# A two-helix minibinder on the surface of dUTPase

The surface we are looking at belongs to deoxyuridine 5'-triphosphate nucleotidohydrolase, or dUTPase. The patch covered by our 70-residue minibinder took in a short helix, neighboring strands and loops, and the binder laid two helices across it.

Here is the target: METLRVRVRRGVEASDLPLPEPASEHASGADLRSSEAGILQPGEIRAFGTGLSVEIPPGYEFQVRPRSGLALKSGVTVLNTPGTIDADYRGEIRVILYNASRVPFEVRRGDRVAQLVLAPVVRALWDEAECLEETSRQEGGFGSTGVR

And here is the starting design: GNGLTPAETKAGIEEFEREFEERTFRLMAEVRQRFRDSGPEGEPAMIEAQKAAADSVLEELMPRYAPVSQ

In silico complex, binder last:
Amino acid sequence: METLRVRVRRGVEASDLPLPEPASEHASGADLRSSEAGILQPGEIRAFGTGLSVEIPPGYEFQVRPRSGLALKSGVTVLNTPGTIDADYRGEIRVILYNASRVPFEVRRGDRVAQLVLAPVVRALWDEAECLEETSRQEGGFGSTGVR
Amino acid sequence: GNGLTPAETKAGIEEFEREFEERTFRLMAEVRQRFRDSGPEGEPAMIEAQKAAADSVLEELMPRYAPVSQ
């Protein structure tokens, strides 16, 4: 597994919380913990702070993704998934949770509420064409070919 | 009961997570594209669209993975 150094600043509100760690030895995402406590009522959306700010190297981004099993077990998800953190963002990483269930969900300080995934960013340079080559999957049957 | 639902197995949980992420990522991208020029005043409408997207994915998937027993 490739690794990349990412500078991280930990605020006072998270000084006693561990930095994000992989959920298992081979996990691609790292567990992201809330620095705040709160009860997320049914249908409620609330942003939870993490106390973390990062300096992502150019060419990469962090994504805030749903924590494994949370949606299935509790009906709670990260609303803006994937929550993209661009390389020039220096603000606090926040997790926007949505409780789509009918029961209150308690977030305790230090609970793992999301996962943080480092991903390379590839920017497209457009090469406009009049028609595209067909593939074996065929979109909606036969597409139009170039007409001048 | 005597048979496990997909939510009660490792394989079922992993498949749910893959489908849930795939569908929500796609729908959230569509919502962000729809509201890309809205500015701060459009944020409440975008948030409601995001809630609807999450709700629709859960409504579609939950019965398949964690059916309610009578």

Binder helix 1 ran from target L72, on that short helix, past P66 to the loop carrying T81. Helix 2 crossed target L79 and Y98 and came back to L72.

Every structure and every effect on binding that I describe was computed, not measured. At each step, a script made swaps in the best design so far. Swapped residues are always the binder's, and I'll flag the target's as we go.

## 1. A7V and E21K

We began on helix 1, where A7 rested against target L72 and E21 against target P66. Together, A7V and E21K likely disfavored complex formation, and both were dropped. The variant could not be placed reliably. Lysine may have been repelled by nearby target R65, but I can't separate the two swaps.

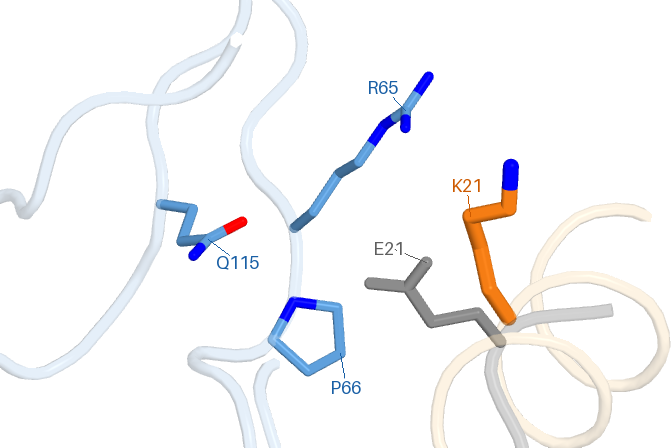
E21K beside target R65, P66 and Q115, with the old side chain gray, the new one orange and target residues blue. The close-ups each come from a single predicted structure, whose polar contacts are dashed; the description keeps to bonds found in a majority of the models.

## 2. E17V

E17, on helix 1, lay against target S68 and hydrogen-bonded to it and to the backbone of target G69. I'd call E17V a predicted loser for binding, so glutamate stayed. No dependable pose emerged. Valine's side chain cannot make hydrogen bonds, which probably mattered at this polar spot.

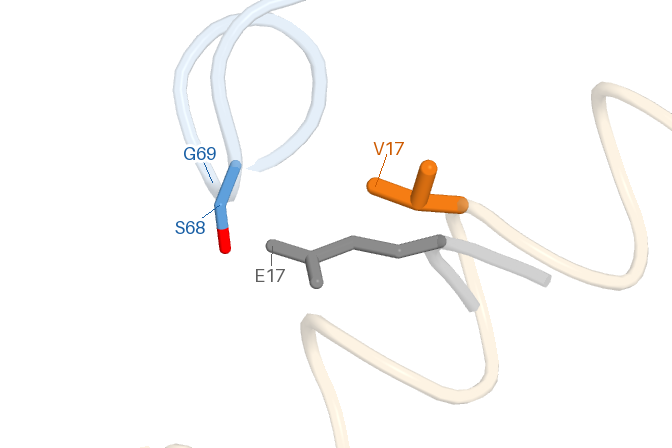
E17V near target S68 and G69, with the variant laid onto the earlier design's pose.

## 3. Q50M

Over on helix 2, Q50 leaned on target L79. With Q50M, the modelled interaction was undermined, and the swap was discarded. You might expect methionine to suit a leucine neighbor, but the pose was uncertain, leaving no contacts to explain the result.

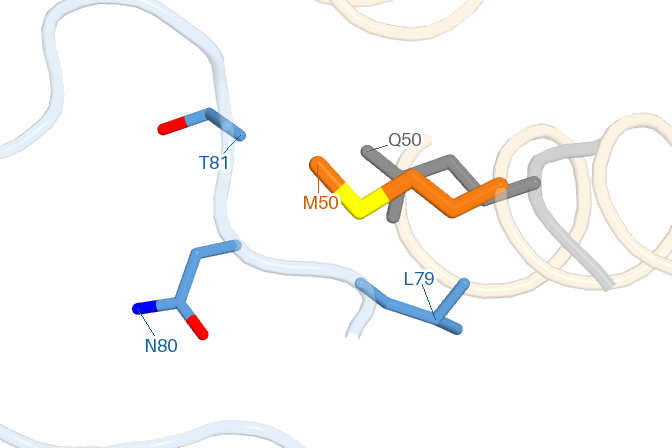
Q50M beside target L79, N80 and T81.

## 4. T24Y

T24, on helix 1, only grazed target T81. Relative to the best design so far, T24Y made a better predicted binder, and it was carried forward. Tyrosine packed against target T81 and hydrogen-bonded to the backbone of target L79. Presumably the long ring delivered its hydroxyl to a loop that threonine could hardly reach.

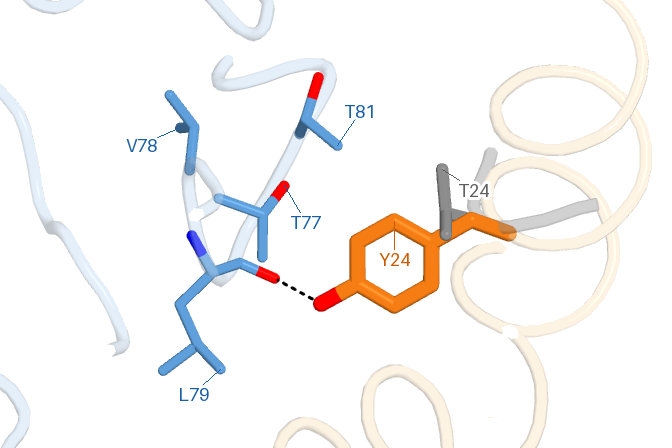
T24Y with target T77, V78, L79 and T81.

## 5. Y65I

Near the end of helix 2, Y65 just brushed target L72. Predicted binding after Y65I was weaker, so tyrosine remained. The variant had no trustworthy placement, and such a light original contact doesn't explain the loss.

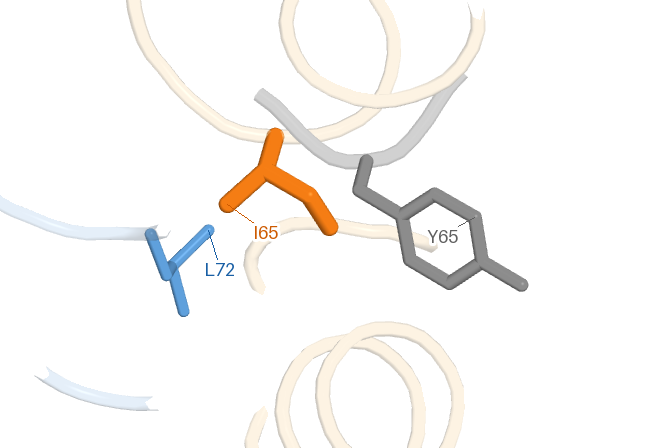
Y65I next to target L72.

## 6. M28Q

M28, on helix 1, made glancing contact with target L79 and T81. M28Q likely left complex formation about where it was, and it was not kept. Glutamine did hydrogen-bond to the backbone of target L79. Perhaps that bond only repaid the cost of taking an amide out of water.

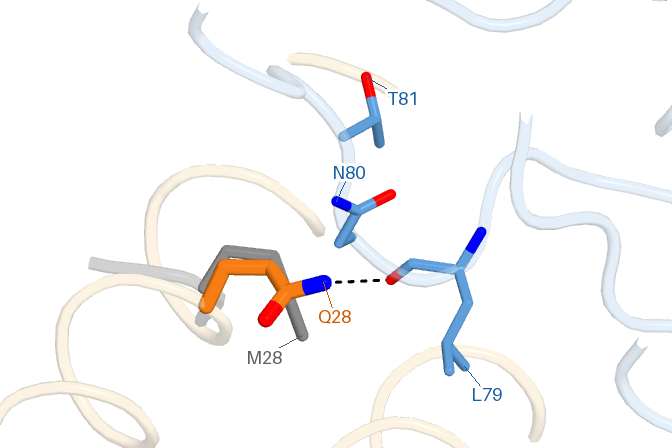
M28Q alongside target L79, N80 and T81.

## 7. F20V

F20, in the middle of helix 1, was by now sitting against target P66. I'd call F20V a heavy loser for predicted binding, and phenylalanine stayed. No reliable pose was found. Aromatic rings pack well on proline, and the much smaller valine probably left a hole in the interface.

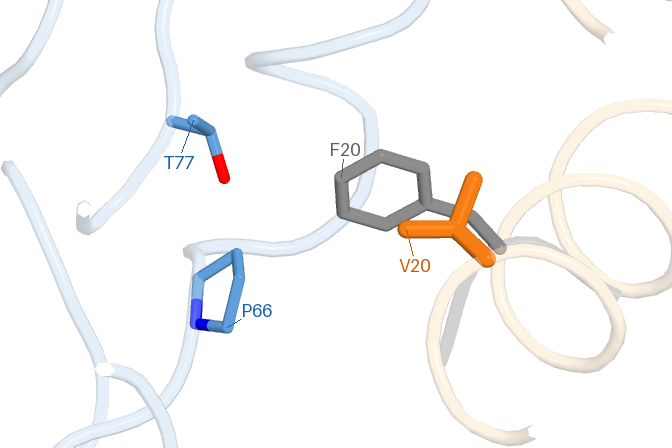
F20V with target P66 and T77.

## 8. Y24T and D55H

Y24 touched target T81 and bonded to the target L79 backbone, while D55, on helix 2, both contacted and hydrogen-bonded to target Y98. With Y24T and D55H, the computed interaction was badly undermined, and neither was kept. The binder's position became uncertain. Disturbing hydrogen bonds on both helices may have been too much, though I can't apportion the blame.

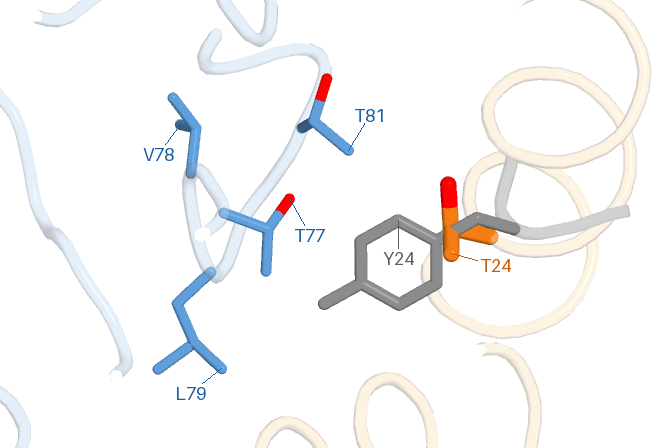
Y24T near target T77, V78, L79 and T81.

## 9. R32S

From helix 1, R32 hydrogen-bonded to the backbone of target N80 and P82. The predicted call on R32S was reduced binding, so arginine remained. Serine held no lasting contact with the target, most likely because it was too short to reach the loop.

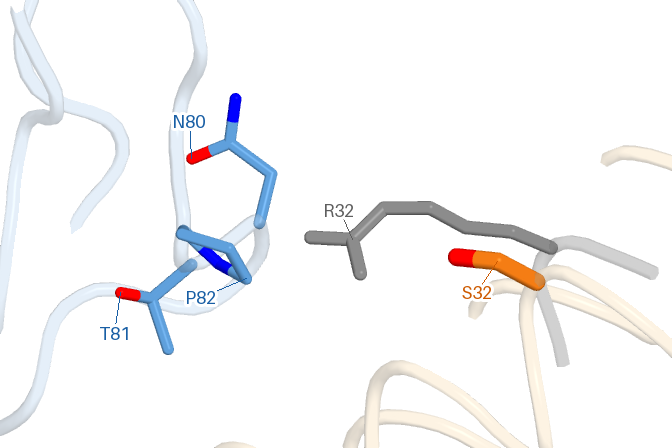
R32S beside target N80, T81 and P82.

## 10. M28N

M28 was still only skimming target L79 and T81. Compared with the best design so far, M28N gave a better predicted binder, and it was adopted. Asparagine hydrogen-bonded to the backbone of target L79 and T81, and binder I47 gained contact with target L79. One carbon shorter than glutamine, it may have let the loop sit more snugly.

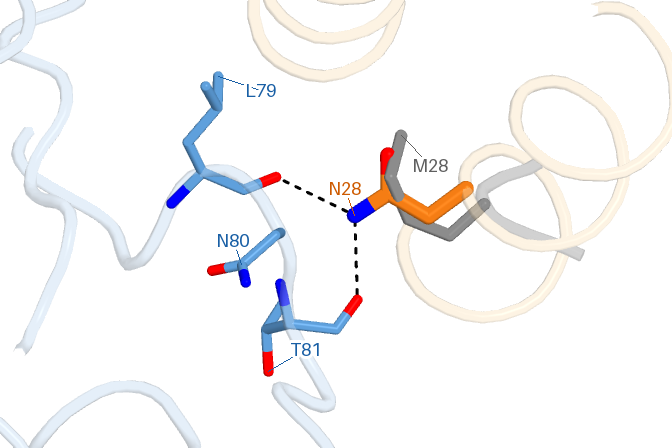
M28N with target L79, N80 and T81.

## 11. I47Y

I47, on helix 2, lay against target I45 and L79. Expected binding after I47Y was about the same, so isoleucine stayed. Tyrosine kept only the target L79 contact. Binder Q50 picked up target N80, while binder E21 lost a salt bridge to target R65, so gains and losses may have cancelled.

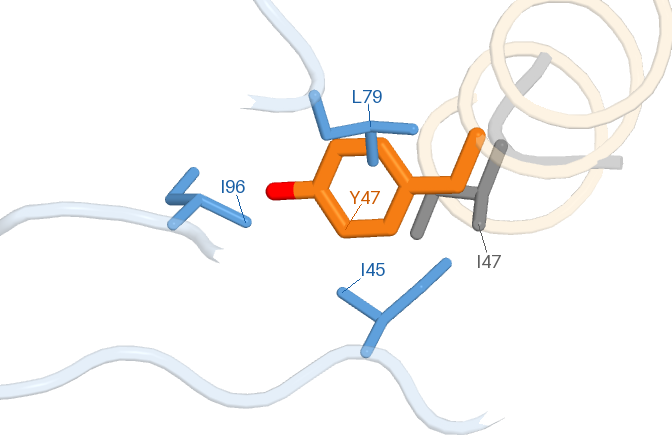
I47Y among target I45, L79 and I96.

## 12. I13E

Early in helix 1, I13 rested on target L72. I13E likely left complex formation essentially unaffected, and it was set aside. Glutamate touched target G69 and L72 and formed a salt bridge with target K73, and binder E21 gained contact with target P66. Surface salt bridges compete with water, which may be why this one bought so little.

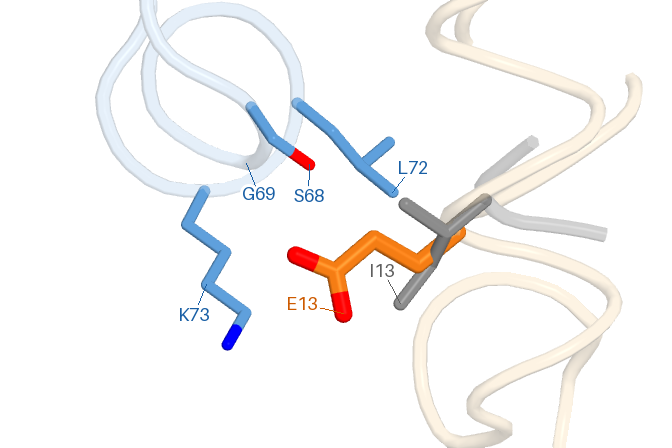
I13E near target S68, G69, L72 and K73.

## 13. F25M

F25, on helix 1, covered target R65, T81 and P82. I'd call F25M roughly neutral for predicted binding, and phenylalanine was retained. Methionine kept target T81 and P82 but not R65. Meanwhile, binder E17 traded its hydrogen bond to target S68 for bonds to the backbone of target A71 and L72. A flexible hydrophobic chain apparently could stand in for the ring.

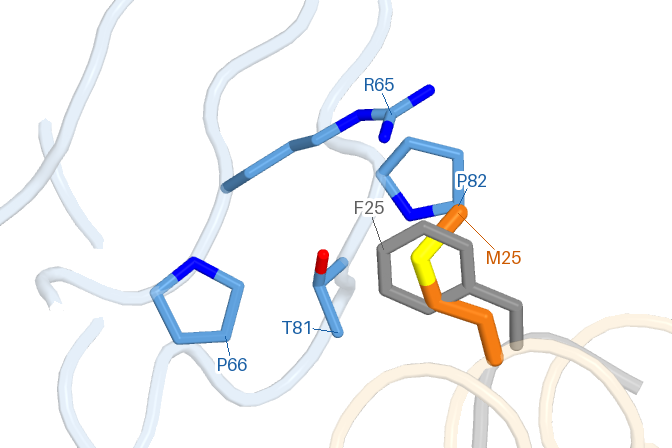
F25M with target R65, P66, T81 and P82.

## 14. R32K

By this step, R32 was only lightly touching target N80, T81 and P82. With R32K, the modelled interaction was largely undisturbed, and arginine stayed. Lysine lay against target N80 and hydrogen-bonded to the backbone of N80 and P82. Recall the serine: this position seemed to favor reach, and perhaps positive charge.

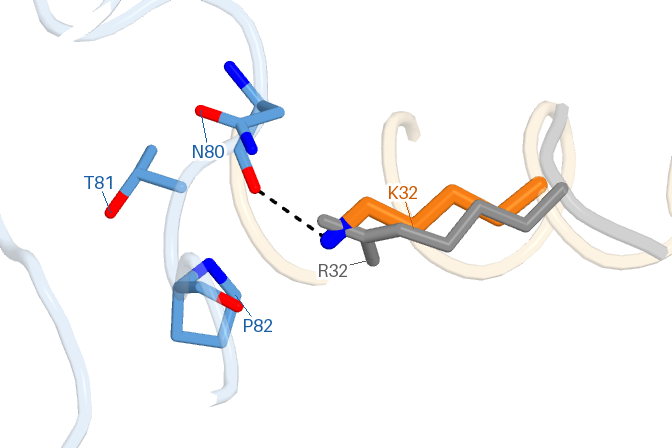
R32K alongside target N80, T81 and P82.

## 15. F16I

F16, on helix 1, pressed against target A71 and L72. The predicted call on F16I was greatly enhanced binding, and it was carried forward.

Isoleucine itself scarcely met target L72, so consider the neighbors. Binder F20 gained packing against target P66 and S68, and binder E17 against target L72. Binder A7 and I13 let go of target L72, and E17 lost its hydrogen bond to target S68. My inference is that removing the bulky ring let helix 1 settle into a better fit.

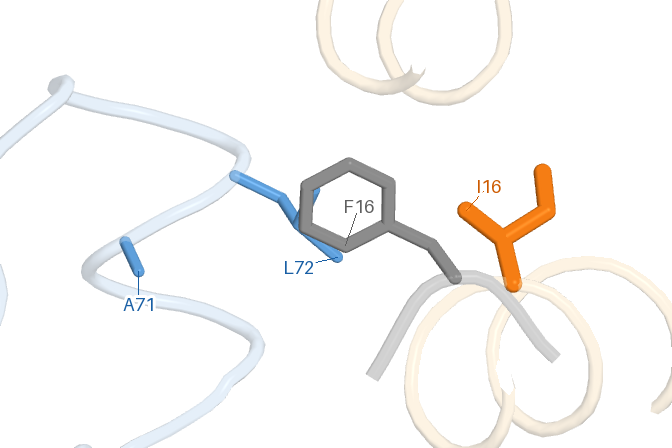
F16I beside target A71 and L72.

## 16. G12A and N28L

On helix 1, G12 had no persistent target contact, and N28 now rested on target T81. Relative to the best design so far, G12A with N28L made a better predicted binder, and both were kept. Alanine also stayed clear of the target, while leucine packed against target N80 and T81. Both favor helices more than the residues they replaced, so a steadier helix or added packing could be responsible, but neither swap was tested alone.

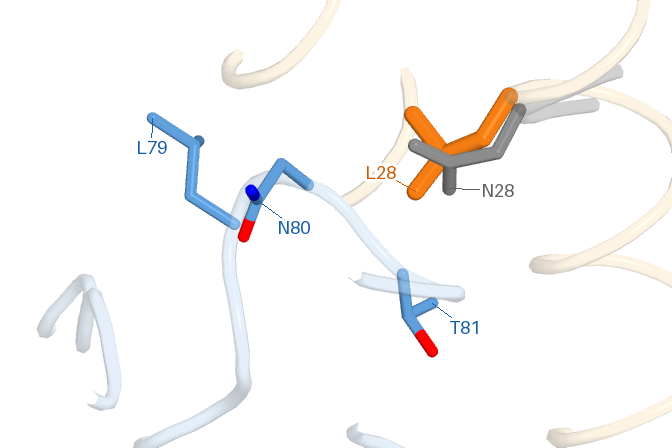
N28L with target L79, N80 and T81.

## 17. Y24T

Y24 now lay against target P66, T77 and T81 and hydrogen-bonded to the backbone of target V78 and L79. Predicted binding after Y24T was about the same, and tyrosine stayed. Threonine merely grazed target T81, so the contacts don't explain this tolerance. Possibly the swaps adopted since step 4 had made the interface less dependent on tyrosine.

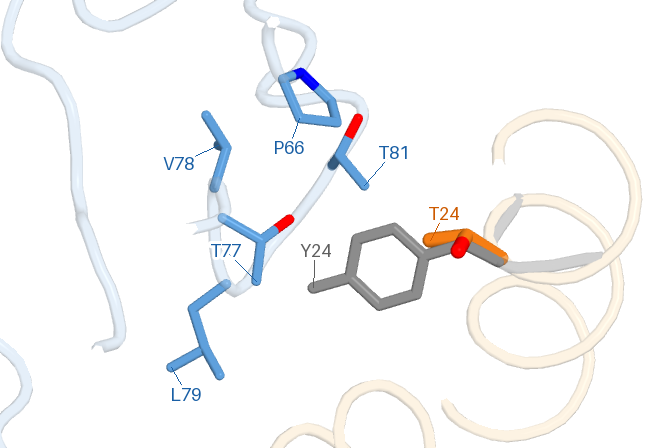
Y24T among target P66, T77, V78, L79 and T81.

## 18. K51W and D55I

On helix 2, K51 lay across target I45 and Y98, and D55 touched and hydrogen-bonded to that same tyrosine. K51W with D55I likely disfavored complex formation strongly, and the pair was dropped. Tryptophan contacted target I45, L79 and Y98, whereas isoleucine only brushed target Y98 and A100. I suspect the lost hydrogen bond, but tryptophan's bulk or the loss of lysine's charge could also be responsible.

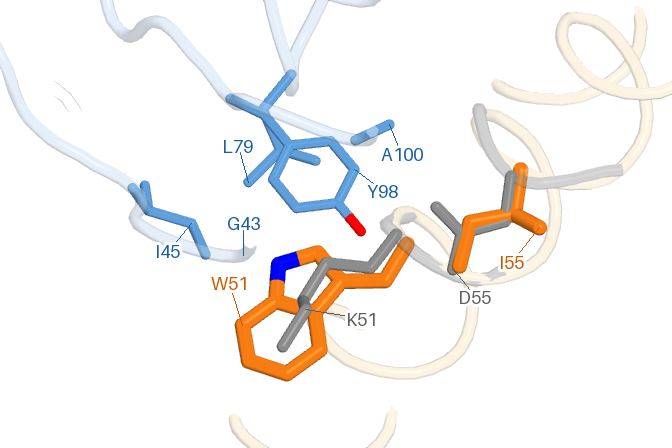
K51W and D55I with target G43, I45, L79, Y98 and A100.

## 19. A54M

A54, on helix 2, sat against target Y98. I'd call A54M a loser for predicted binding, and alanine remained. Methionine reached target A71, G75, T77, Y98 and A100, and binder Y24 gained a hydrogen bond to target T77. However, binder I16, D55 and L58 lost their packing against target L72, Y98 and A71, respectively. The larger side chain probably acted as a wedge.

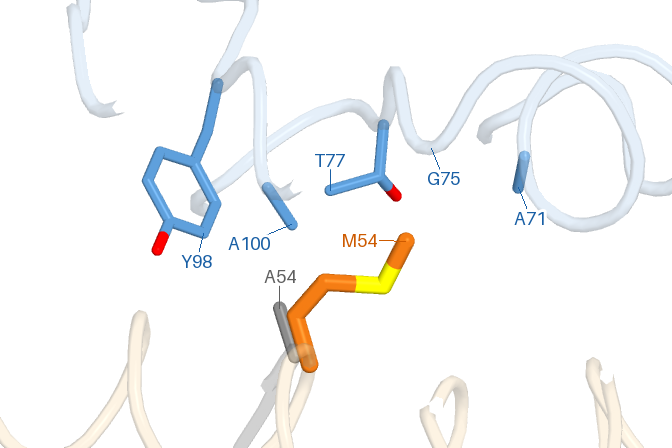
A54M among target A71, G75, T77, Y98 and A100.

## What this target wants from a binder

The best design overall came from step 16 and differed from the start by G12A, F16I, T24Y and M28L. It was predicted to bind far better than the starting design, with a confidently modelled interface.

Here is its sequence: GNGLTPAETKAAIEEIEREFEERYFRLLAEVRQRFRDSGPEGEPAMIEAQKAAADSVLEELMPRYAPVSQ

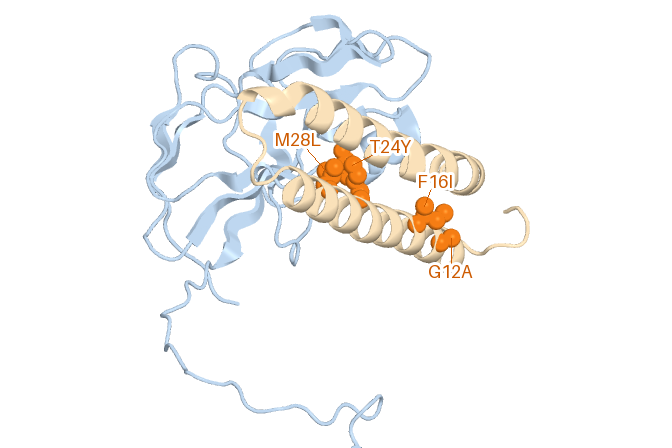
The whole final complex, with the target pale blue, the binder pale orange and side chains that differ from the start as orange spheres.

So what should you take home? On helix 1, the predictions favored a large ring at 20, covering target P66, S68, A71 and L72, with isoleucine rather than another phenylalanine at 16. They preferred glutamate to valine at 17, and accepted phenylalanine or methionine at 25.

Along the target loop from L79 to P82, they favored a long, basic side chain at binder position 32. Tyrosine at 24 reached the target backbone and helped early, though it was dispensable later. At 28, asparagine beat the longer methionine, and leucine did better still in company with alanine at 12.

On helix 2, the predictions favored leaving things in place: Q50 against target L79, a small A54 against target Y98, and K51 and D55 around that same ring. Both variants that replaced D55 fared much worse, although each carried a second swap. Farther along, binder L58, L61, M62 and Y65 gave target L72 a hydrophobic cover, and of these only Y65 was tested.

The predictions argued against shrinking 20 or 32, enlarging 54, putting methionine at 50 or isoleucine at 65, and combining A7V with E21K. Above all, they favored side chains that let their neighbors fit, since extra contacts at one position often brought no predicted gain.